The target is an FkbM family methyltransferase from Alphaproteobacteria.

Target sequence: MPATTTPGVLAEFAHRGQTVRFFVSDIADVIQNQHINGYFYEPIELDIIAAHFPAGGVYLDIGANVGNHLVYMSKFCAPSAVIAVEPNPSALRLLHLNLLLNALPATVVAMGLSDAPGKAEARWPSHNLGGARMMAEDNGRIQMIPGDDLFADRKIDFMKIDVEAQELAVLRGLARTIAANRPTIFVEVDDVNREAMDAWIADNRYQVARKHRRYVDNENLLLLPL

Starting minibinder: MKFEELFEVLDEKFEKIEEKFAEALEGAKKEDFFEVFSEEQEEFAEAILEVFEEQGDSEEQKEYGKQTKEYRKAMKEAYRELVR

Predicted starting complex, target first:
Amino acid sequence: MPATTTPGVLAEFAHRGQTVRFFVSDIADVIQNQHINGYFYEPIELDIIAAHFPAGGVYLDIGANVGNHLVYMSKFCAPSAVIAVEPNPSALRLLHLNLLLNALPATVVAMGLSDAPGKAEARWPSHNLGGARMMAEDNGRIQMIPGDDLFADRKIDFMKIDVEAQELAVLRGLARTIAANRPTIFVEVDDVNREAMDAWIADNRYQVARKHRRYVDNENLLLLPL
Amino acid sequence: MKFEELFEVLDEKFEKIEEKFAEALEGAKKEDFFEVFSEEQEEFAEAILEVFEEQGDSEEQKEYGKQTKEYRKAMKEAYRELVR
Repeated sequence: MPATTTPGVLAEFAHRGQTVRFFVSDIADVIQNQHINGYFYEPIELDIIAAHFPAGGVYLDIGANVGNHLVYMSKFCAPSAVIAVEPNPSALRLLHLNLLLNALPATVVAMGLSDAPGKAEARWPSHNLGGARMMAEDNGRIQMIPGDDLFADRKIDFMKIDVEAQELAVLRGLARTIAANRPTIFVEVDDVNREAMDAWIADNRYQVARKHRRYVDNENLLLLPL
Repeated sequence: MKFEELFEVLDEKFEKIEEKFAEALEGAKKEDFFEVFSEEQEEFAEAILEVFEEQGDSEEQKEYGKQTKEYRKAMKEAYRELVR
């Protein structure tokens, strides 16, 4: 149990003429600190996603965390549906609250995506809930599943993938979904996985249309299908 | 009660919901997973409604609780469209 100094606060701010609300339970958290200061987290990344998201499309947010990107897409990008995948209970609690606070319908999948079924627990550094990693654990509380078991027969137009070094396993579990939908993909790639990711991109006939590096250990890639 | 205190009141409720639906998912067939997700989301929304309506100390907090019914209807419709 985190020994936080405050129980939480409602962050309310205007963005592009609309009221945006986030509940902040940890003012020092990397993402939630932006919310308490009246900003969306990762505004450059959001601009890239918004520029490549087709209006009326279905947005799948894998690693949705507290819903920063989900709320943005719902309010400003005119999706026909938004789907959040988030395994970590600590993030899910805030995600549900943030959807209510913004009156935004979304599908919430309380599981983690991988290349095989399994159980896991989440671990993360202090004040970085978005940095949570899923650690395999036979008695873990988090259920892991290949994305194809959930999405292979569904229309997905855009995938955002932010899963802290598990992106290749997530992509393997989505092979049928990606082949059927050929979605635009925005993926945070850990530098240790970059060589294998470049191979995946070539093998699956995608191209890198945009790159953006925010942190020292990873880079975001916008992938367009060929 | 301020929003910051409301989250602490909700925390115990959230934990019980999470335990219930972890068990439900383990027992569910894959074709039923989205129904389980929808039911879990409804229970989270109901818990928030109860706390905001009953323990919130401003009209805005209470109004958010009342919006839950419309939100739940919209969530159910979104799930039905997703699983078609």

All structures and binding effects here are computed rather than measured, so they may be mistaken.

Q: Binder F21, in helix 1, has no steady contact with the target. What does F21H do to the strength of the complex?

A: It is predicted to strengthen it. H21 only grazes target A110, too little to explain the gain. This variant becomes the template, the best design so far, on which further mutations are built and judged.

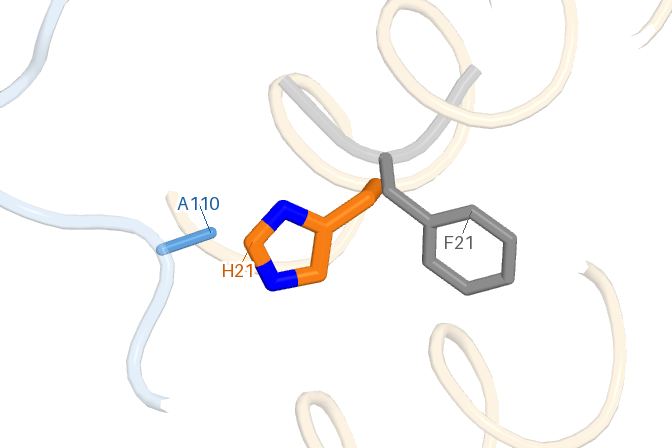
F21H beside target A110, with the old side chain gray, the new one orange and target residues blue. Dashes in these pictures mark polar contacts in a single prediction; only those that persist from model to model count as bonds in the text.

Q: Binder F3 rests on target L10, F23 and L101, A22 hydrogen-bonds to the backbone of target Q143, and F44 lies against target H96. Do F3W, A22L and F44Y together reduce binding?

A: No, predicted binding increases, making this the new template. W3 keeps target L10 and F23, Y44 keeps H96, and L22 now leans on R141. Leucine may suit the nonpolar stem of that arginine, but no single mutation can take the credit.

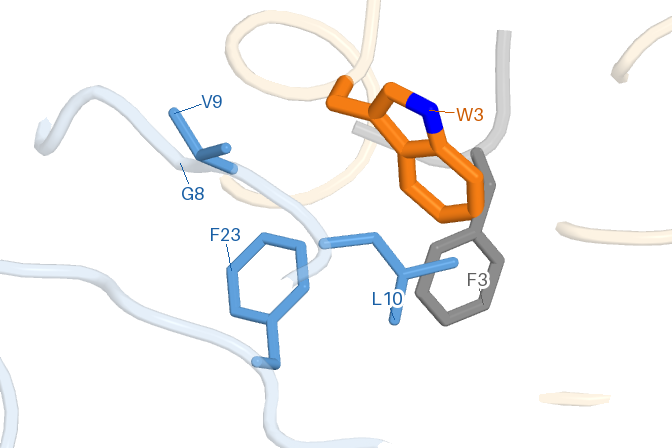
F3W near target L10 and F23, with the old binder laid onto the new pose.

Q: Binder E4 touches target P7 and bonds backbone to backbone with G8. Binder F37 covers target V109 and M111, while Q67 meets target A103 and hydrogen-bonds to the backbone of L100 and L101. Does the E4Q, F37L, Q67L variant outperform the template?

A: No, it underperforms in the prediction. Q4 loses the bond to target G8, L37 trades M111 for A110, and L67 has only faint contacts. Leucine's side chain cannot hydrogen-bond as glutamine's does, a plausible part of the cost.

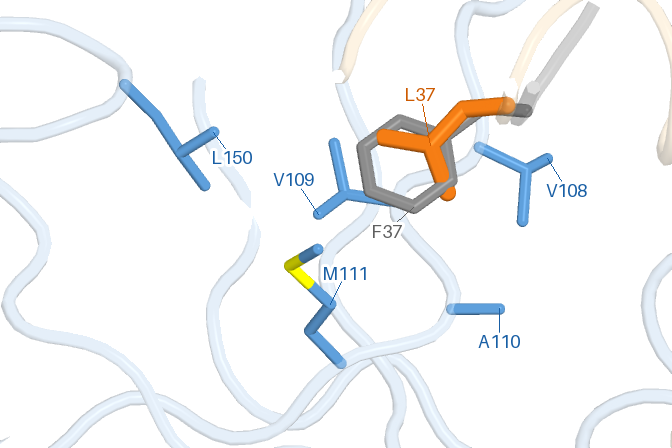
F37L beside target V109, A110 and M111.

Q: Binder F7 sits against target F23, S25, L94 and L97. Could you advise me whether F7W weakens or strengthens the binder's grip?

A: Neither, as the modelled grip is essentially unchanged. W7 touches the same residues, suggesting that this largely hydrophobic patch accepts a bigger ring without rewarding it. The template keeps F7.

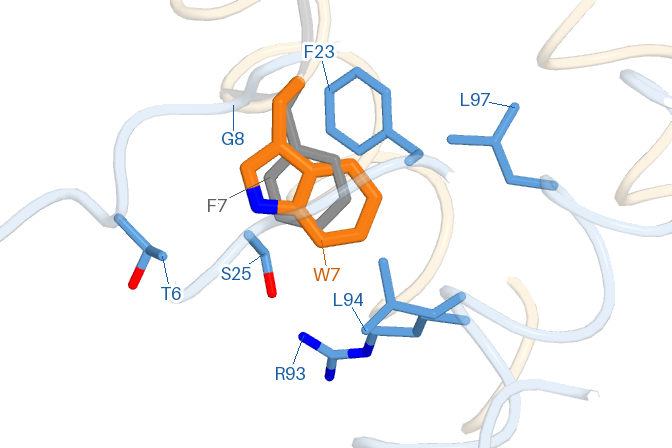
F7W among target F23, S25, L94 and L97.

Q: Binder Y79, in helix 3, lies on target T107 and hydrogen-bonds to the backbone of V108. Can I order Y79M without worrying about losing binding?

A: No, binding is expected to drop. M79 still touches target T107 but has no hydroxyl to offer the V108 backbone. That missing bond is a likely cause, although contacts also shift at binder E4 and F34.

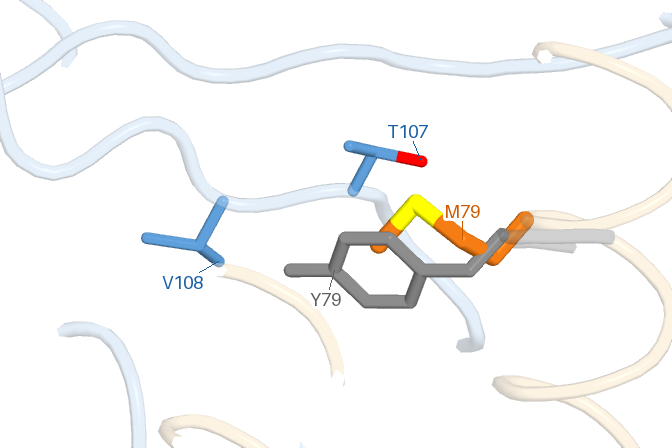
Y79M next to target T107 and V108.

Q: In helix 1, binder E4 contacts target P7 and G8, E8 has no steady partner, and D11 forms a salt bridge with target R93. What do E4K, E8K and D11P do to the strength of the complex?

A: Nothing notable, by prediction, so the template stays. All the new residues merely brush the target, and the salt bridge is gone. That bridge seems dispensable here, perhaps because exposed charge pairs compete with water.

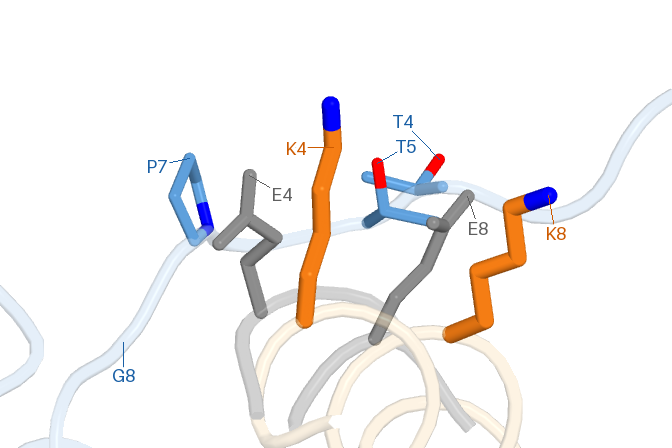
E4K and E8K near target T4, T5, P7 and G8.

Q: Binder Y71, in helix 3, spreads across target L99, L100, A103, L104 and P105. Does Y71L reduce binding?

A: Yes, computed binding falls. L71 keeps most of those partners but loses target L99, and binder T68 comes off target L100. A broad ring probably covers this junction of helix and loop better than a shorter, branched side chain.

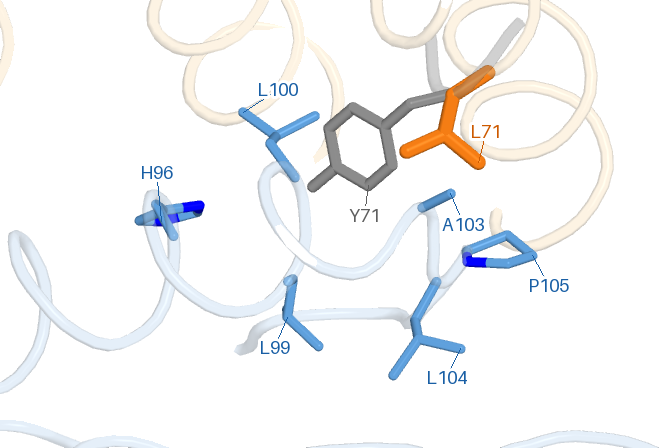
Y71L against target L99, L100, A103, L104 and P105.

Q: Back to binder Y79, with its packing on target T107 and its bond to the V108 backbone. Does the Y79H variant outperform the template?

A: No, it is predicted to underperform. H79 makes no steady target contact. Histidine can hydrogen-bond but is probably too short here. Together with the methionine result, this suggests the site needs both tyrosine's reach and its hydroxyl.

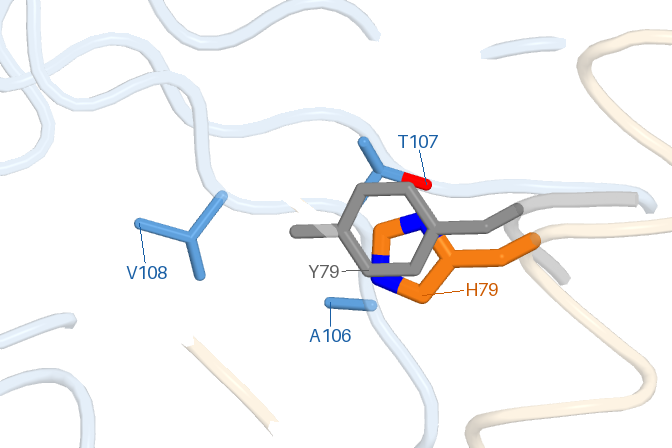
Y79H near target A106, T107 and V108.

Q: Binder E8 has no steady contact, and F33 sits on target M111, I145 and L150. Binder Y64 touches target L10, R21 and L101, hydrogen-bonding to R21, and Y71 spans the target patch from L99 to P105. Would E8R, F33W, Y64F and Y71F weaken or strengthen the grip?

A: They weaken the modelled grip. R8 remains unengaged, and W33 and F71 keep their predecessors' partners, but F64 loses all steady contact. That makes the missing Y64 hydroxyl the leading suspect, though it is not tested alone.

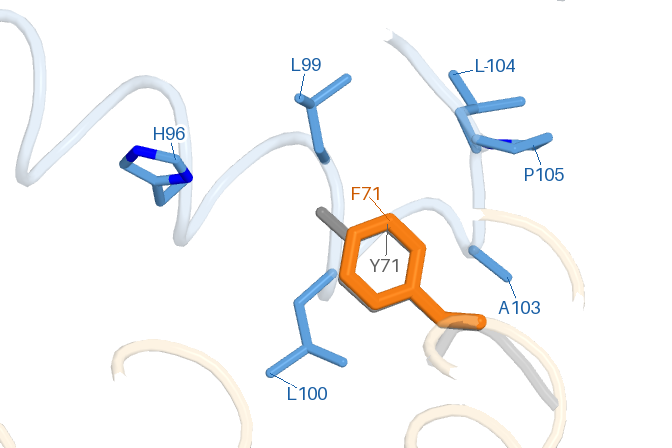
Y71F beside target L99, L100, A103, L104 and P105.

Q: Binder Q41, in helix 2, rests on target H96 and V108 and hydrogen-bonds to the A106 backbone. Binder A78 skims target P105 and T107, and E8 is free. Can I order E8H, Q41Y and A78V without worrying about losing binding?

A: No, predicted binding drops sharply. H8 finds no partner, V78 still only skims the surface, and Y41 holds none of the glutamine's contacts. A rigid ring may not fit where a slender amide reaches the target backbone, though the other mutations could contribute.

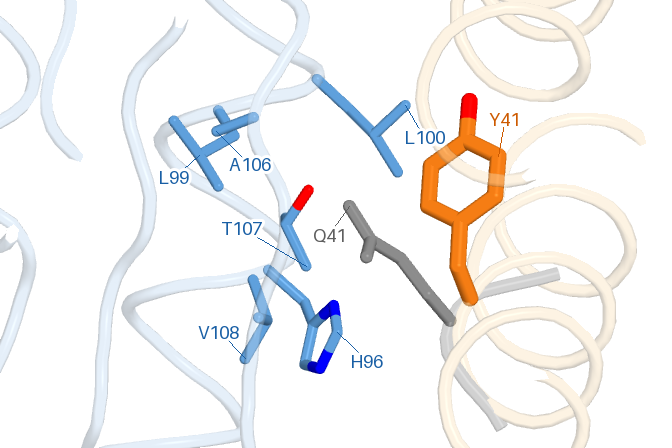
Q41Y near target H96, A106 and V108.

Q: Binder F7 lies on target F23, S25, L94 and L97, H21 has no steady partner, and Y71 covers the patch around target L100 and P105. What do F7T, H21V and Y71F do to the strength of the complex?

A: They are predicted to weaken it. The binder settles differently, with T7 on target R93, F71 on L101 and V21 unengaged. Since F71 keeps its usual partners in the earlier variant, shrinking position 7 is the likelier trigger.

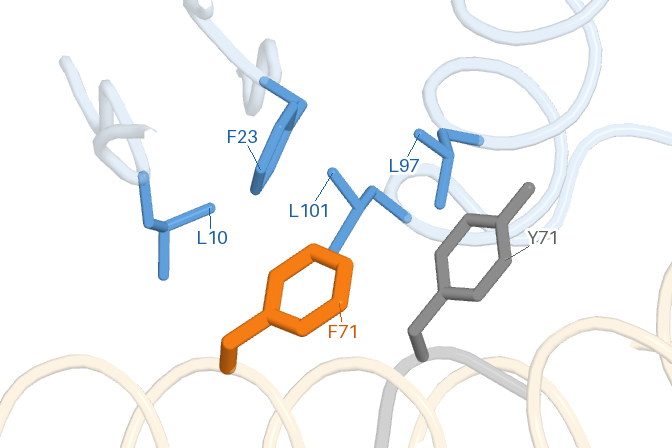
Y71F with target L10, F23, L97 and L101, the old binder laid onto the new pose.

Q: Binder L25 touches target M111 and Q143, F34 touches target V109, L150 and R154, and F37 covers target V109 and M111. Binder Y79 holds target T107 and the V108 backbone. Do L25V, F34Y, F37M and Y79D reduce binding?

A: Yes, by a large predicted margin. V25 and M37 keep the same partners, while Y34 gains a bond to the target L150 backbone but leaves V109 and R154. D79 hardly reaches target T107 and loses the V108 bond. This fits the other losses at position 79, though the blame may be shared.

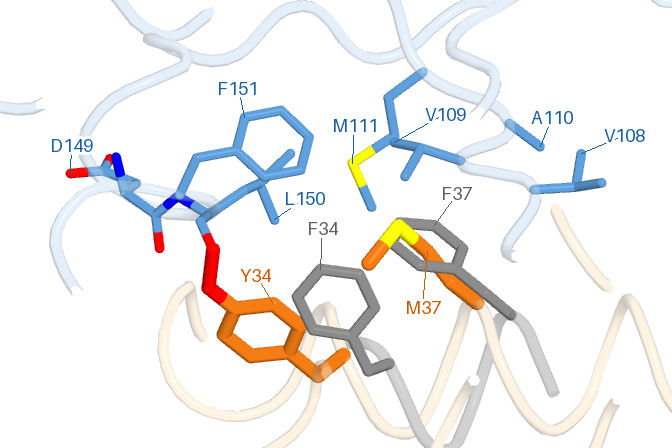
F34Y and F37M around target V109, M111 and L150.

Q: Binder E8 lacks a steady contact, F33 lies on target M111, I145 and L150, I48 meets target L97 and L100, and A74 touches target P105. Does the E8Q, F33L, I48F, A74M variant outperform the template?

A: Yes, it outperforms in the prediction and becomes the template. Q8 picks up target P7, L33 gives up I145, M74 stays on P105, and F48 extends to L101. Binder F7 also gains target L101 while leaving L94, and F14 gains L97. Fuller coverage of the leucines on this target helix may explain the gain, but no mutation is isolated.

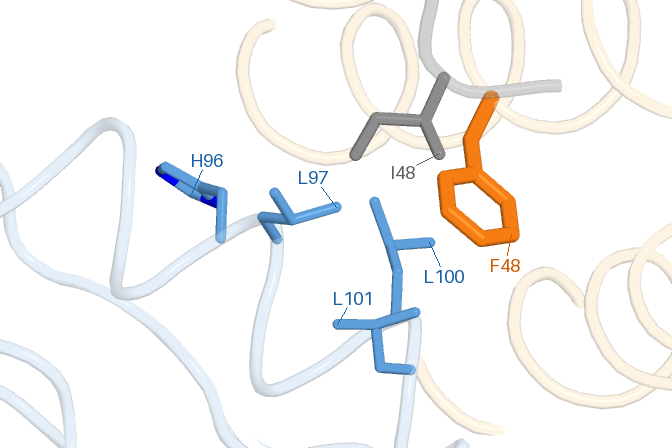
I48F against target L97, L100 and L101.

Q: Binder F7 now contacts target P7, L10, F23, L97 and L101. Binder Q8 touches target P7, F14 lies on target R93 and L97, and L82 meets target T107 and R154, with a backbone bond to the latter. Would F7E, Q8E, F14Y and L82P weaken or strengthen the grip?

A: They greatly weaken the predicted grip. E7 bonds to the target G8 backbone and keeps F23 but abandons the leucines. E8 disengages, Y14 loses target L97, and P82 only grazes R154. A charge on a hydrophobic patch and a proline in a helix are both plausible causes.

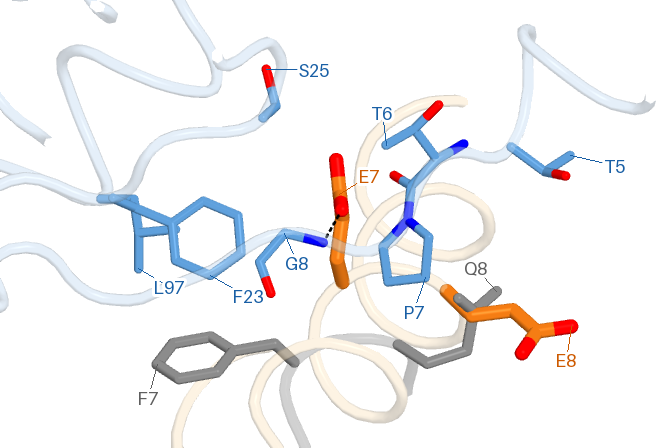
F7E and Q8E near target P7, G8, F23 and L97.

Q: Binder F7 and F14 share target L97, with F7 also on the patch around F23 and F14 on R93. Binder E18 touches target P89 and forms a salt bridge with R93, and M74 rests on target P105. Can I order F7H, F14L, E18P and M74K without worrying about losing binding?

A: No, binding is expected to fall. H7 touches only target G8 and F23, L14 keeps only R93, P18 loses the salt bridge, and K74 stays on P105. Uncovering target L97 may again be costly, though the effects cannot be separated.

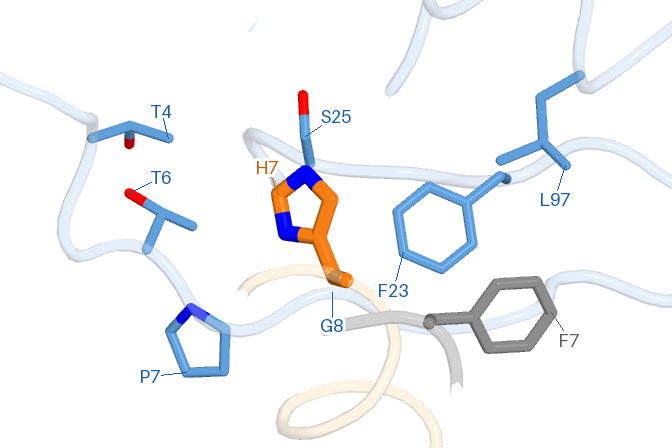
F7H near target G8, F23 and L97.

The best design overall carries F3W, E8Q, F21H, A22L, F33L, F44Y, I48F and A74M. It is predicted to bind far better than the start, with a confidently modelled interface.

Final sequence: MKWEELFQVLDEKFEKIEEKHLEALEGAKKEDLFEVFSEEQEEYAEAFLEVFEEQGDSEEQKEYGKQTKEYRKMMKEAYRELVR

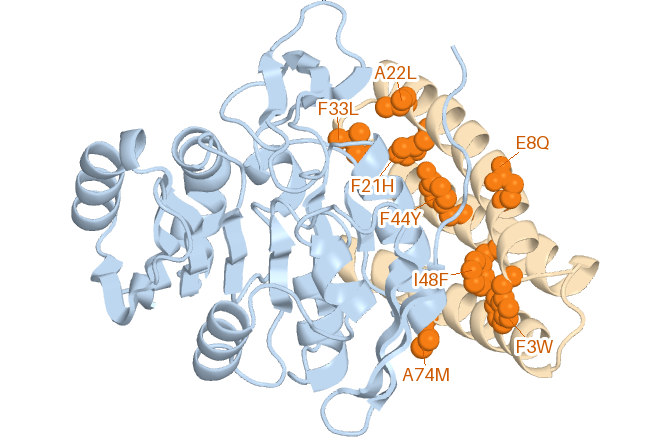
The final complex, with the target pale blue, the binder pale orange and side chains that differ from the start as orange spheres.

The predictions favor broad hydrophobic coverage of target L97, L100 and L101, supplied by phenylalanines at binder positions 7, 14 and 48. Position 7 also tolerates tryptophan. Binder Y71 covers the neighboring loop better than leucine does, and nonpolar residues at binder positions 25, 33, 34 and 37 cover target V109, M111 and L150.

They also favor polar groups with the right reach. The clearest case is binder Y79 bonding to the target V108 backbone. Support for binder Q41 and Q67 on the target backbone, and Y64 on target R21, comes only from combined mutations. Acidic binder residues pair with target R93, K119 and R141, though the D11 bridge appears expendable.

The changes to avoid, on these predictions, are replacing binder Y79, shrinking Y71 and, less certainly, putting a small or polar residue at position 7, a bulky ring at position 41 or a proline at position 18 or 82.